Client: The target is the energy transducer TonB from a Deltaproteobacteria bacterium, and the binder is a nanobody. Both are numbered sequentially along the chains given here.
Target sequence: MARKLGLEGKVVVSFLLTKQGEVKEIRIEESSSHKLLDENAVDTIKKCSSLFPVPPTDVKVRLPISYRLERAFKE
Starting nanobody, the first working design: EVQLVESGGGQVETGGSLRLSCQASGSISDILSMAWFRQRPGKEREFVATIIFALGLATYGSSVKGRFTISRDNAKSTVYLQMNSLKPEDTAVYYCYAKTRSGVSWGQGTQVTVSS

In silico complex, binder last:
């Protein structure tokens, strides 16, 4: 969705990464000011939860996600 | 199976810098993410930083944010931890970690000592 609209921004998401390898309590800590980018960031974290480390104790994690437009090469 | 070897630990003065390396070998194509954890004297092992290979994203524990940077080489078999503005409370054994499709692997650890 975000790339179809040409949006750019940075979202900082926090979540609890459990010692069982689960991602819980996902929150937007710093909004991109674009609702679609913020929602995409949360969805990405949910979909990719199995990629994160399995810590020995539960940790709160902050993850910055940047969205950038592909710029056409000029000249 | 993945084997991890840390290097770059040592003693440094407060305010100094160190760069840790973790070289992965074996079934490296199975690695999904790599991370650094540390164990301070008398404390439990705690999260320091991770880099998620497929997403190209990195995140950090709150105590090291802005001071430490995790990075990965283009060959995808080595990760680094650049540690700047070191403090005595950063003194710990630092462990490399890999999450793979089949499980997790830990390195043996490298000692970092930050003197006053």
């Amino acid at each position: 969705m975000a790339r179809k609209l040409g949006l750019e921004g940075k979202v900082v998401v926090s979540f609890l990464l459990t010692k069982q390898g689960e991602v819980k309590e996902i929150r937007i800590e710093e909004s991109s000011s674009h609702k679609l980018l913020d929602e995409n960031a949360v969805d990405t974290i949910k979909k990719c939860s199995s990629l994160f480390p399995v810590p020995p104790t539960d940790v709160k994690v902050r993850l910055p996600i940047s969205y950038r437009l592909e710029r056409a090469f000029k000249e | 199976e993945v084997q991890l070897v840390e290097s770059g630990g040592g003693q440094v003065e407060t305010g100094g810098s160190l760069r840790l390396s973790c070289q992965a070998s074996g079934s490296i194509s199975d690695i999904l993410s790599m991370a650094w954890f540390r164990q301070r004297p008398g404390k439990e092992r705690e999260f320091v930083a991770t880099i998620i290979f497929a997403l190209g994203l990195a995140t950090y524990g709150s105590s090291v944010k802005g001071r430490f940077t995790i990075s990965r080489d283009n060959a995808k078999s080595t990760v680094y931890l650049q540690m700047n503005s070191l403090k005595p409370e950063d003194t710990a054994v630092y462990y490399c970690y890999a999450k793979t499709r089949s499980g997790v692997s830990w390195g043996q650890g490298t000692q970092v000592t930050v003197s006053s």
Each step is tried on the working design, and replaces it only if predicted to bind better.

Consultant: Structures and outcomes alike come from a prediction model, not from measurement, and real binding may differ.

Client: The first step is A54->Q/Y97->V, in CDR2 and CDR3. Does it bind more tightly or more loosely than the working design?

Consultant: More loosely, by prediction. The binder's Y97 packs against target P53 and V54 and hydrogen-bonds to the backbone of V54; A54 only grazes L51. With both swaps, the model finds no dependable placement. Valine lacks tyrosine's ring and hydroxyl, a possible reason, but the pair doesn't separate the two effects.

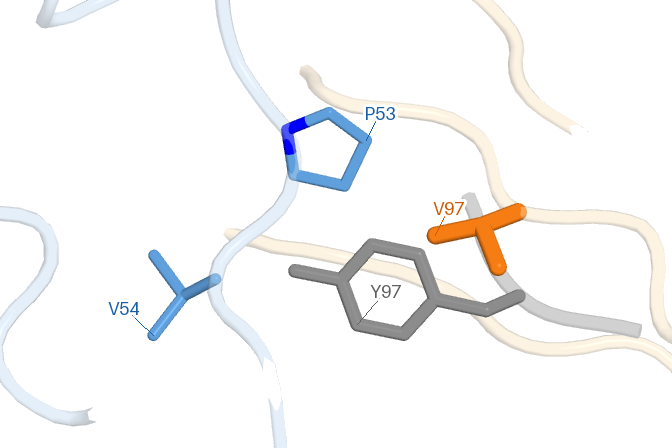
Close-up of Y97->V, with the old side chain gray, the new one orange and target residues P53 and V54 blue. Throughout, dashed lines are the polar contacts of just the one model drawn; only those that persist from model to model count as bonds in the text.

Client: What verdict for Y97->F alone, which keeps the ring?

Consultant: Unfavourable; predicted binding goes down. Phenylalanine could still offer an aromatic face to P53 and V54, but it has no hydroxyl to bond to V54's backbone. The modelled pose is no longer reliable, so I infer that the hydroxyl matters here.

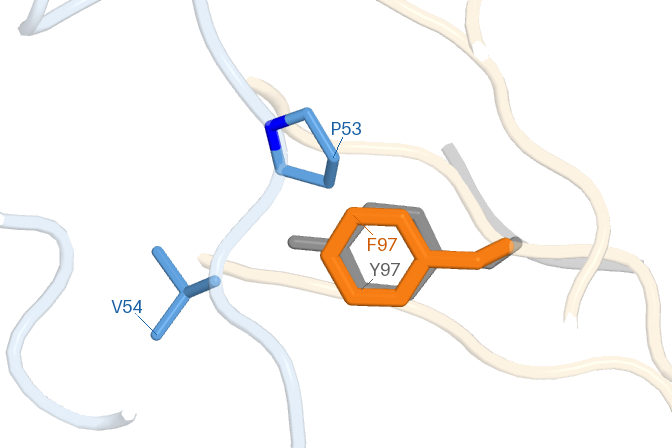
Close-up of Y97->F beside target residues P53 and V54.

Client: And Y97->D, which is polar but has no ring: beneficial, detrimental or neutral?

Consultant: Detrimental, the model expects. The contacts with P53 and V54 can't be placed with any confidence. Aspartate can hydrogen-bond, but it is small and negatively charged, which probably suits this greasy patch of the target poorly.

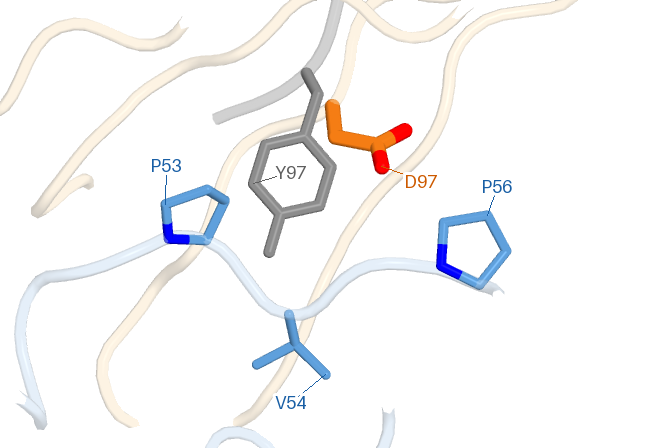
Close-up of Y97->D beside target residues P53, V54 and P56.

Client: The next step is T59->Y/Y97->F, the first of these in CDR2. Tighter or looser?

Consultant: Looser, in the prediction. T59 packs on target V61 and L63 and hydrogen-bonds to the backbone of R62; none of that is dependably retained, nor are residue 97's contacts. Y97->F was already predicted to weaken binding by itself, so this step says little about tyrosine at 59.

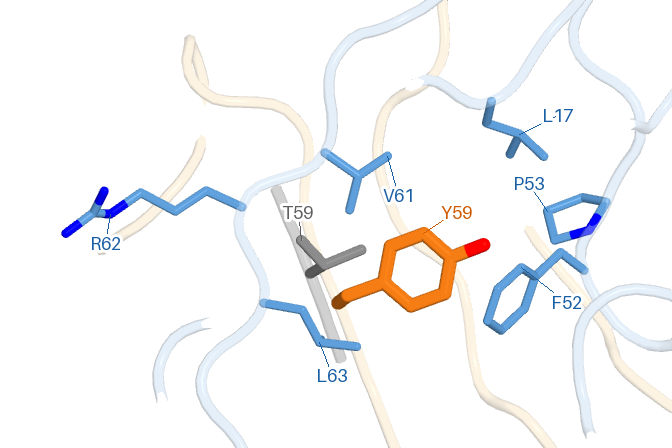
Close-up of T59->Y, with target residues L17, F52, P53, V61, R62 and L63.

Client: What is the verdict on A58->M, at the CDR2 position next door?

Consultant: Unfavourable; computed binding falls. A58 only brushes target L63 and P64, so little direct contact is at stake, yet the variant has no trustworthy pose. Methionine's extra bulk may be hard to fit at this edge, though the contacts don't prove it.

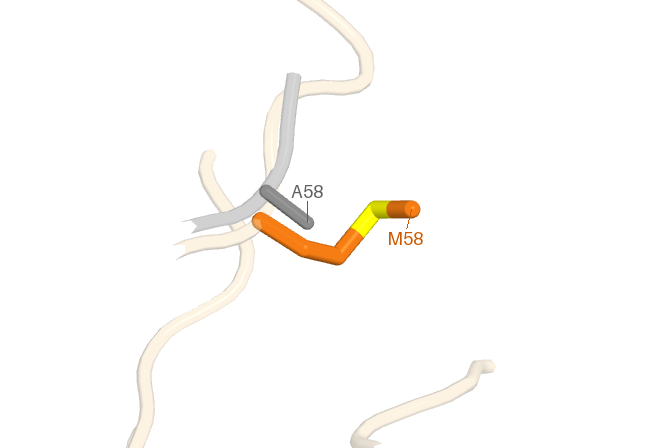
Close-up of A58->M, where no target residue is close enough to be drawn.

Client: I52->L only rearranges a CDR2 side chain. Beneficial, detrimental or neutral?

Consultant: Neutral, as modelled, so the working design keeps I52. Either residue packs on target L51 and F52, and the two are equally greasy and alike in size. Around them, F47 gains V61 and Y60 gains a backbone-to-backbone hydrogen bond with R62, while L55 loses T44 and L57 loses L63 and I65.

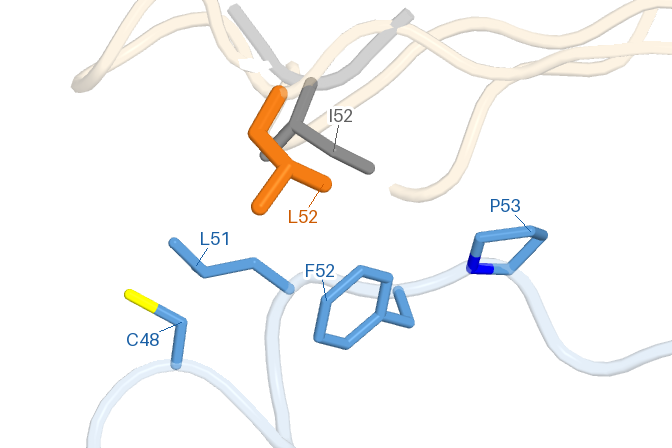
Close-up of I52->L, with target residues C48, L51, F52 and P53.

Client: Now CDR1, with L32->M/S33->W. Does the pair bind more tightly or more loosely?

Consultant: Much more loosely, according to the prediction. L32 packs on target L51, and S33's side chain hydrogen-bonds to that residue's backbone. Neither contact survives in a confident model. Tryptophan is far larger than serine and may not fit, but the swaps weren't tried apart.

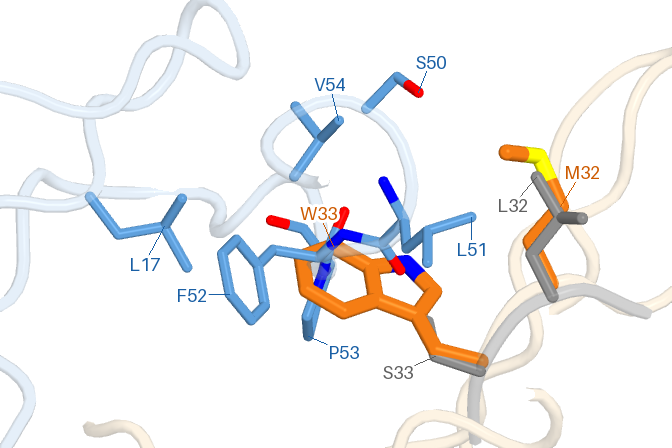
Close-up of S33->W and L32->M, the variant laid onto the earlier design's pose, with target residues L17, S50, L51, F52, P53 and V54.

Client: Back in CDR2, what verdict would you give F53->I/A58->P?

Consultant: Favourable; predicted binding goes up, and both swaps join the working design. Residue 53 has no steady contact with the target before or after, and residue 58 still just grazes L63 and P64. Elsewhere F47 gains P53 and V61, and I52 gains C48, while L55 loses T44 and C48 and T59 loses its hydrogen bond to R62. Proline may help by stiffening the loop, but the credit can't be divided.

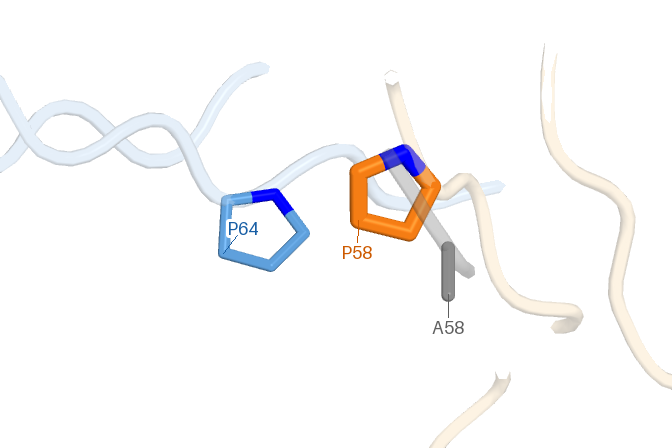
Close-up of A58->P beside target residue P64.

Client: S33->T/P58->A changes CDR1 and returns 58 to alanine. Beneficial, detrimental or neutral?

Consultant: Detrimental, by prediction. Threonine keeps the hydrogen bond to L51's backbone, and A58 touches L63 and P64 as lightly as P58 does. The listed contacts therefore don't explain the drop, and either swap could be responsible.

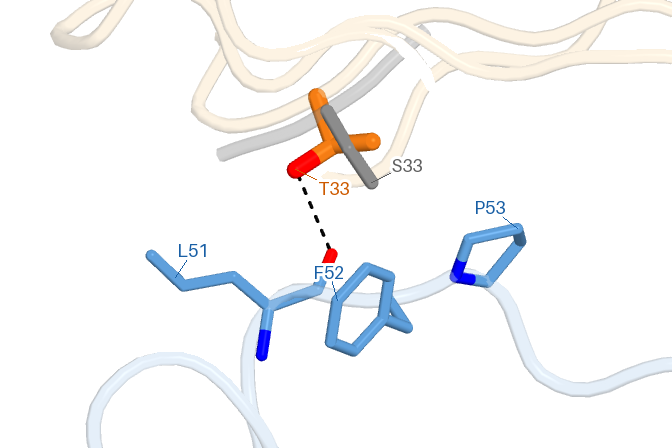
Close-up of S33->T, with target residues L51, F52 and P53.

Client: Does L57->V/Y97->D bind more tightly or more loosely than the working design?

Consultant: Far more loosely, the model suggests. In the working design L57 packs on target L63, while Y97 packs on P53 and bonds to V54's backbone. Both anchors become uncertain. Aspartate at 97 was predicted to be harmful alone, so the shorter valine can't be judged separately.

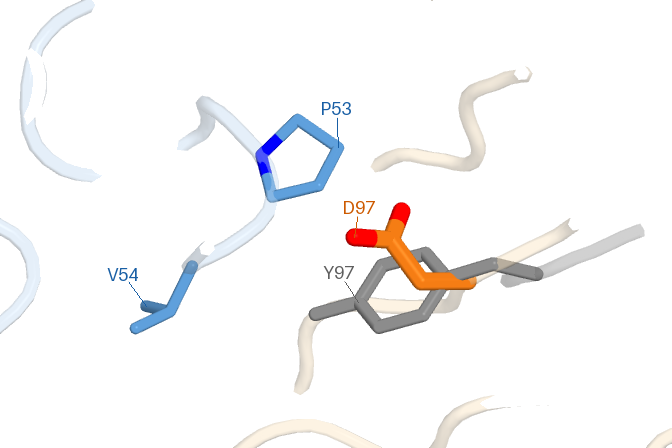
Close-up of Y97->D beside target residues P53 and V54.

Client: What verdict for T50->L/L57->Y, both in CDR2?

Consultant: Strongly unfavourable; expected binding drops a long way. T50 packs on target P53 and L57 on L63, and neither contact is reliably recovered. Both replacements are bulkier than the originals, so crowding is a plausible cause, but the step doesn't show which one matters.

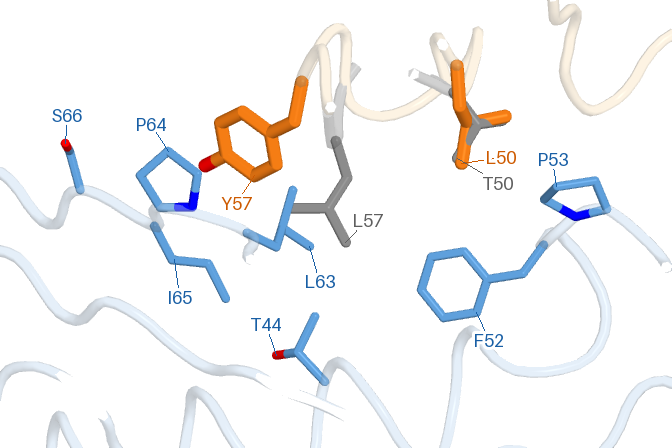
Close-up of L57->Y and T50->L, with target residues T44, F52, P53, L63, P64, I65 and S66.

Client: T50->D tests position 50 by itself. Beneficial, detrimental or neutral?

Consultant: Detrimental, and heavily so in the prediction. Aspartate is close to threonine in size but carries a negative charge. Beside P53, which offers nothing to balance that charge, burying it is probably costly, and the model loses its grip on the pose.

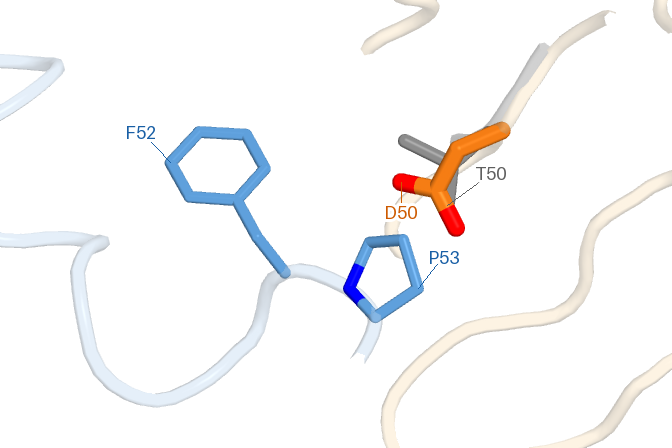
Close-up of T50->D beside target residues F52 and P53.

Client: With I52->K/T59->S, is binding tighter or looser?

Consultant: Much looser, as computed. I52 packs on target C48, L51 and F52, and T59 on F15 and V61; neither set is confidently kept. Lysine's positive charge seems a poor match for the greasy surface under 52, though serine's share in the loss is unknown.

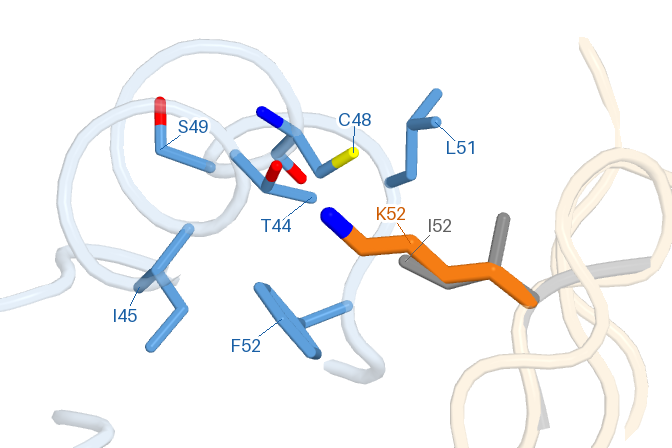
Close-up of I52->K, the variant laid onto the earlier design's pose, with target residues T44, I45, C48, S49, L51 and F52.

Client: What is the verdict on A35->I, a greasy-for-greasy swap in CDR1?

Consultant: Very unfavourable; modelled binding falls sharply. A35 packs on target P53, and with isoleucine that placement is no longer dependable. Since both residues are nonpolar, size is the likelier problem: the spot appears to have room only for a small side chain.

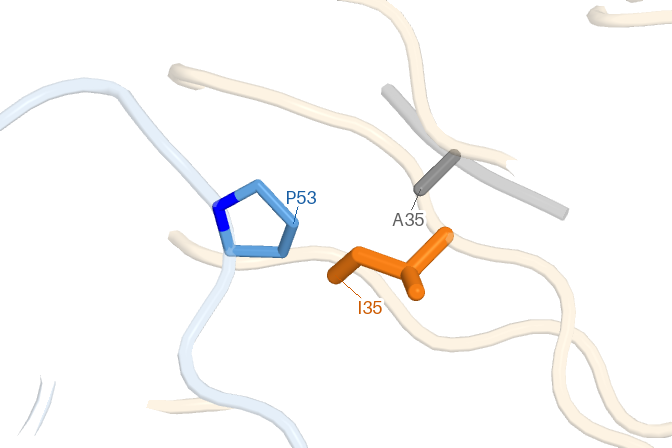
Close-up of A35->I beside target residue P53.

Client: L32->Y puts an aromatic residue in CDR1. Beneficial, detrimental or neutral?

Consultant: Beneficial, in the model's estimate, and Y32 enters the working design. Like leucine, tyrosine packs on target L51, perhaps covering it more broadly with its ring. K99 also gains packing on V54, although A35 and F47 both lose their contact with P53.

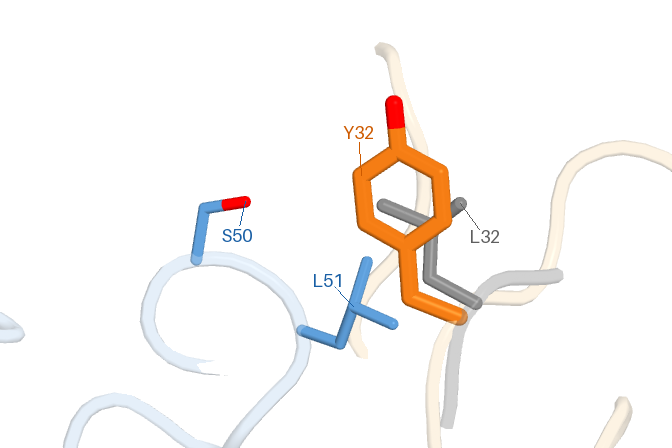
Close-up of L32->Y beside target residues S50 and L51.

Client: Does L55->M/Y97->W bind more tightly or more loosely?

Consultant: Far more loosely, by prediction. L55 scarcely reaches target C48, whereas Y97 packs on P53 and bonds to V54's backbone. Tryptophan keeps an aromatic ring but is bulkier and has no hydroxyl, which may be why the pose becomes unreliable. Methionine's part isn't isolated.

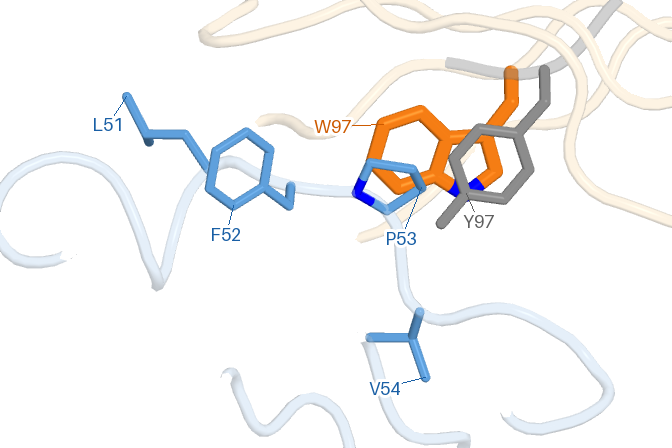
Close-up of Y97->W, with target residues L51, F52, P53 and V54.

Client: I52->L returns, now as I52->L/T59->A. What verdict?

Consultant: Favourable; predicted binding rises, and both swaps are carried forward. L52 keeps the contacts with target C48, L51 and F52. Residue 59 exchanges F15 and V61 for L63, so a small nonpolar side chain is accepted there. I52->L alone was flat in the starting design, but this step doesn't show whether alanine or the pairing brings the gain.

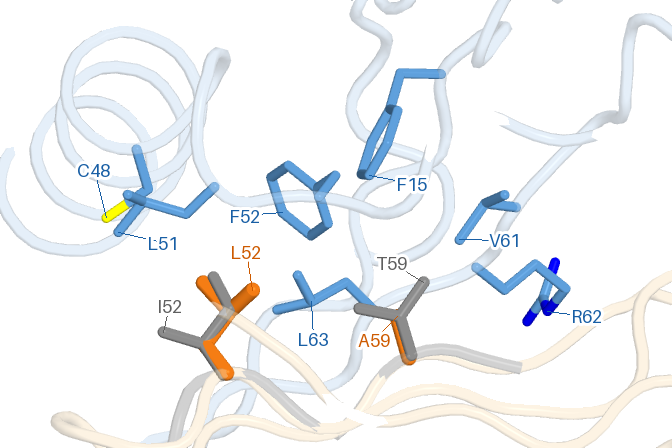
Close-up of I52->L and T59->A, with target residues F15, C48, L51, F52, V61, R62 and L63.

Client: Is P58->R/Y97->V beneficial, detrimental or neutral?

Consultant: Detrimental, by a wide margin in the prediction. R58 brushes target L63 and P64 just as P58 does, but V97 has no steady contact, losing both P53 and the bond to V54. New packing by A35 on P53, T50 on F52 and L55 on C48 doesn't make up for it. The loss at 97 is the likelier cause, though arginine isn't cleared.

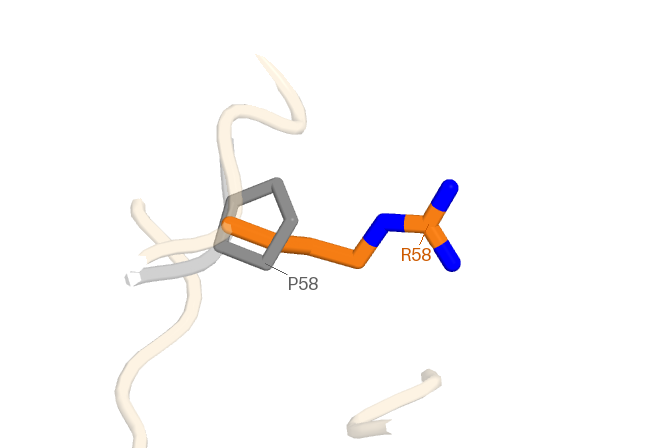
Close-up of P58->R, where no target residue is close enough to be drawn.

Client: And S33->N/L52->I, which returns 52 to isoleucine: tighter or looser?

Consultant: Much looser, the model predicts. Yet N33 keeps the hydrogen bond to L51's backbone and adds packing on P53, and S62 gains a backbone-to-backbone hydrogen bond with K60. I52 loses only C48. These contacts don't account for so large a fall, and the two swaps can't be separated.

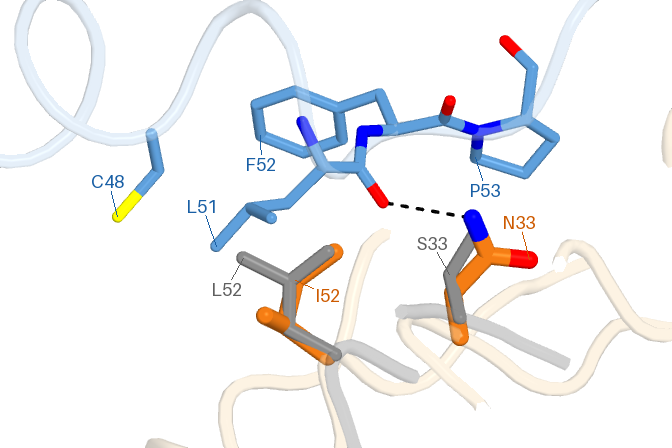
Close-up of L52->I and S33->N, with target residues C48, L51, F52 and P53.

Client: Which design stands best, then?

Consultant: The working design, with L32->Y, I52->L, F53->I, A58->P and T59->A, predicted to bind far better than the starting one.
Best design: EVQLVESGGGQVETGGSLRLSCQASGSISDIYSMAWFRQRPGKEREFVATILIALGLPAYGSSVKGRFTISRDNAKSTVYLQMNSLKPEDTAVYYCYAKTRSGVSWGQGTQVTVSS

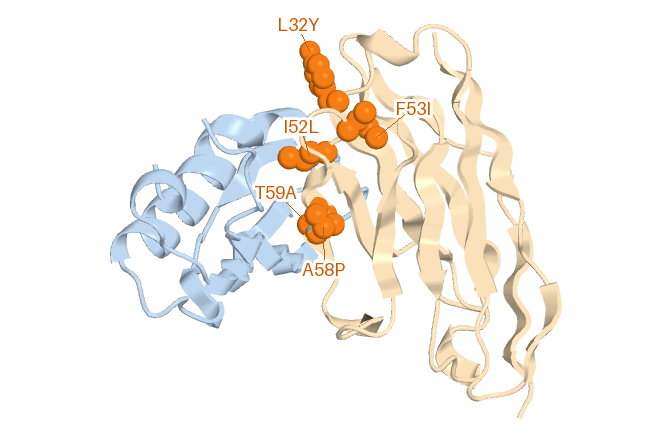
The whole final complex, with the target pale blue, the binder pale orange and the side chains that differ from the start shown as orange spheres.

Client: What does this target want from a binder?

Consultant: The predictions favor a mostly greasy surface fitted to two parts of TonB: the stretch from C48 to P56, and the strand from V59 to I65. The clearest demand is tyrosine at 97, for P53 and V54's backbone: phenylalanine and aspartate each fail alone, and valine and tryptophan fail in company. Position 35 favors small alanine over isoleucine. Position 50 favors threonine; aspartate fails alone, leucine only alongside another swap.

At 32, tyrosine is favored over leucine against L51. Position 52 wants a greasy side chain for C48, L51 and F52, with leucine in the best design and lysine doubtful. Leucine at 57 suits L63 and I65, though its replacements were only tried in pairs. Serine at 33 bonds to L51's backbone, and every step that changes it is predicted to be worse, always with a partner swap. Proline at 58 and alanine at 59 belong to the best design, but their separate value is unproven.

What to avoid, then, is charge facing the greasy patch at 50 or 97, bulk at 35, and any change to Y97. Keeping a contact isn't enough either: some steps hold theirs and are still predicted to bind worse.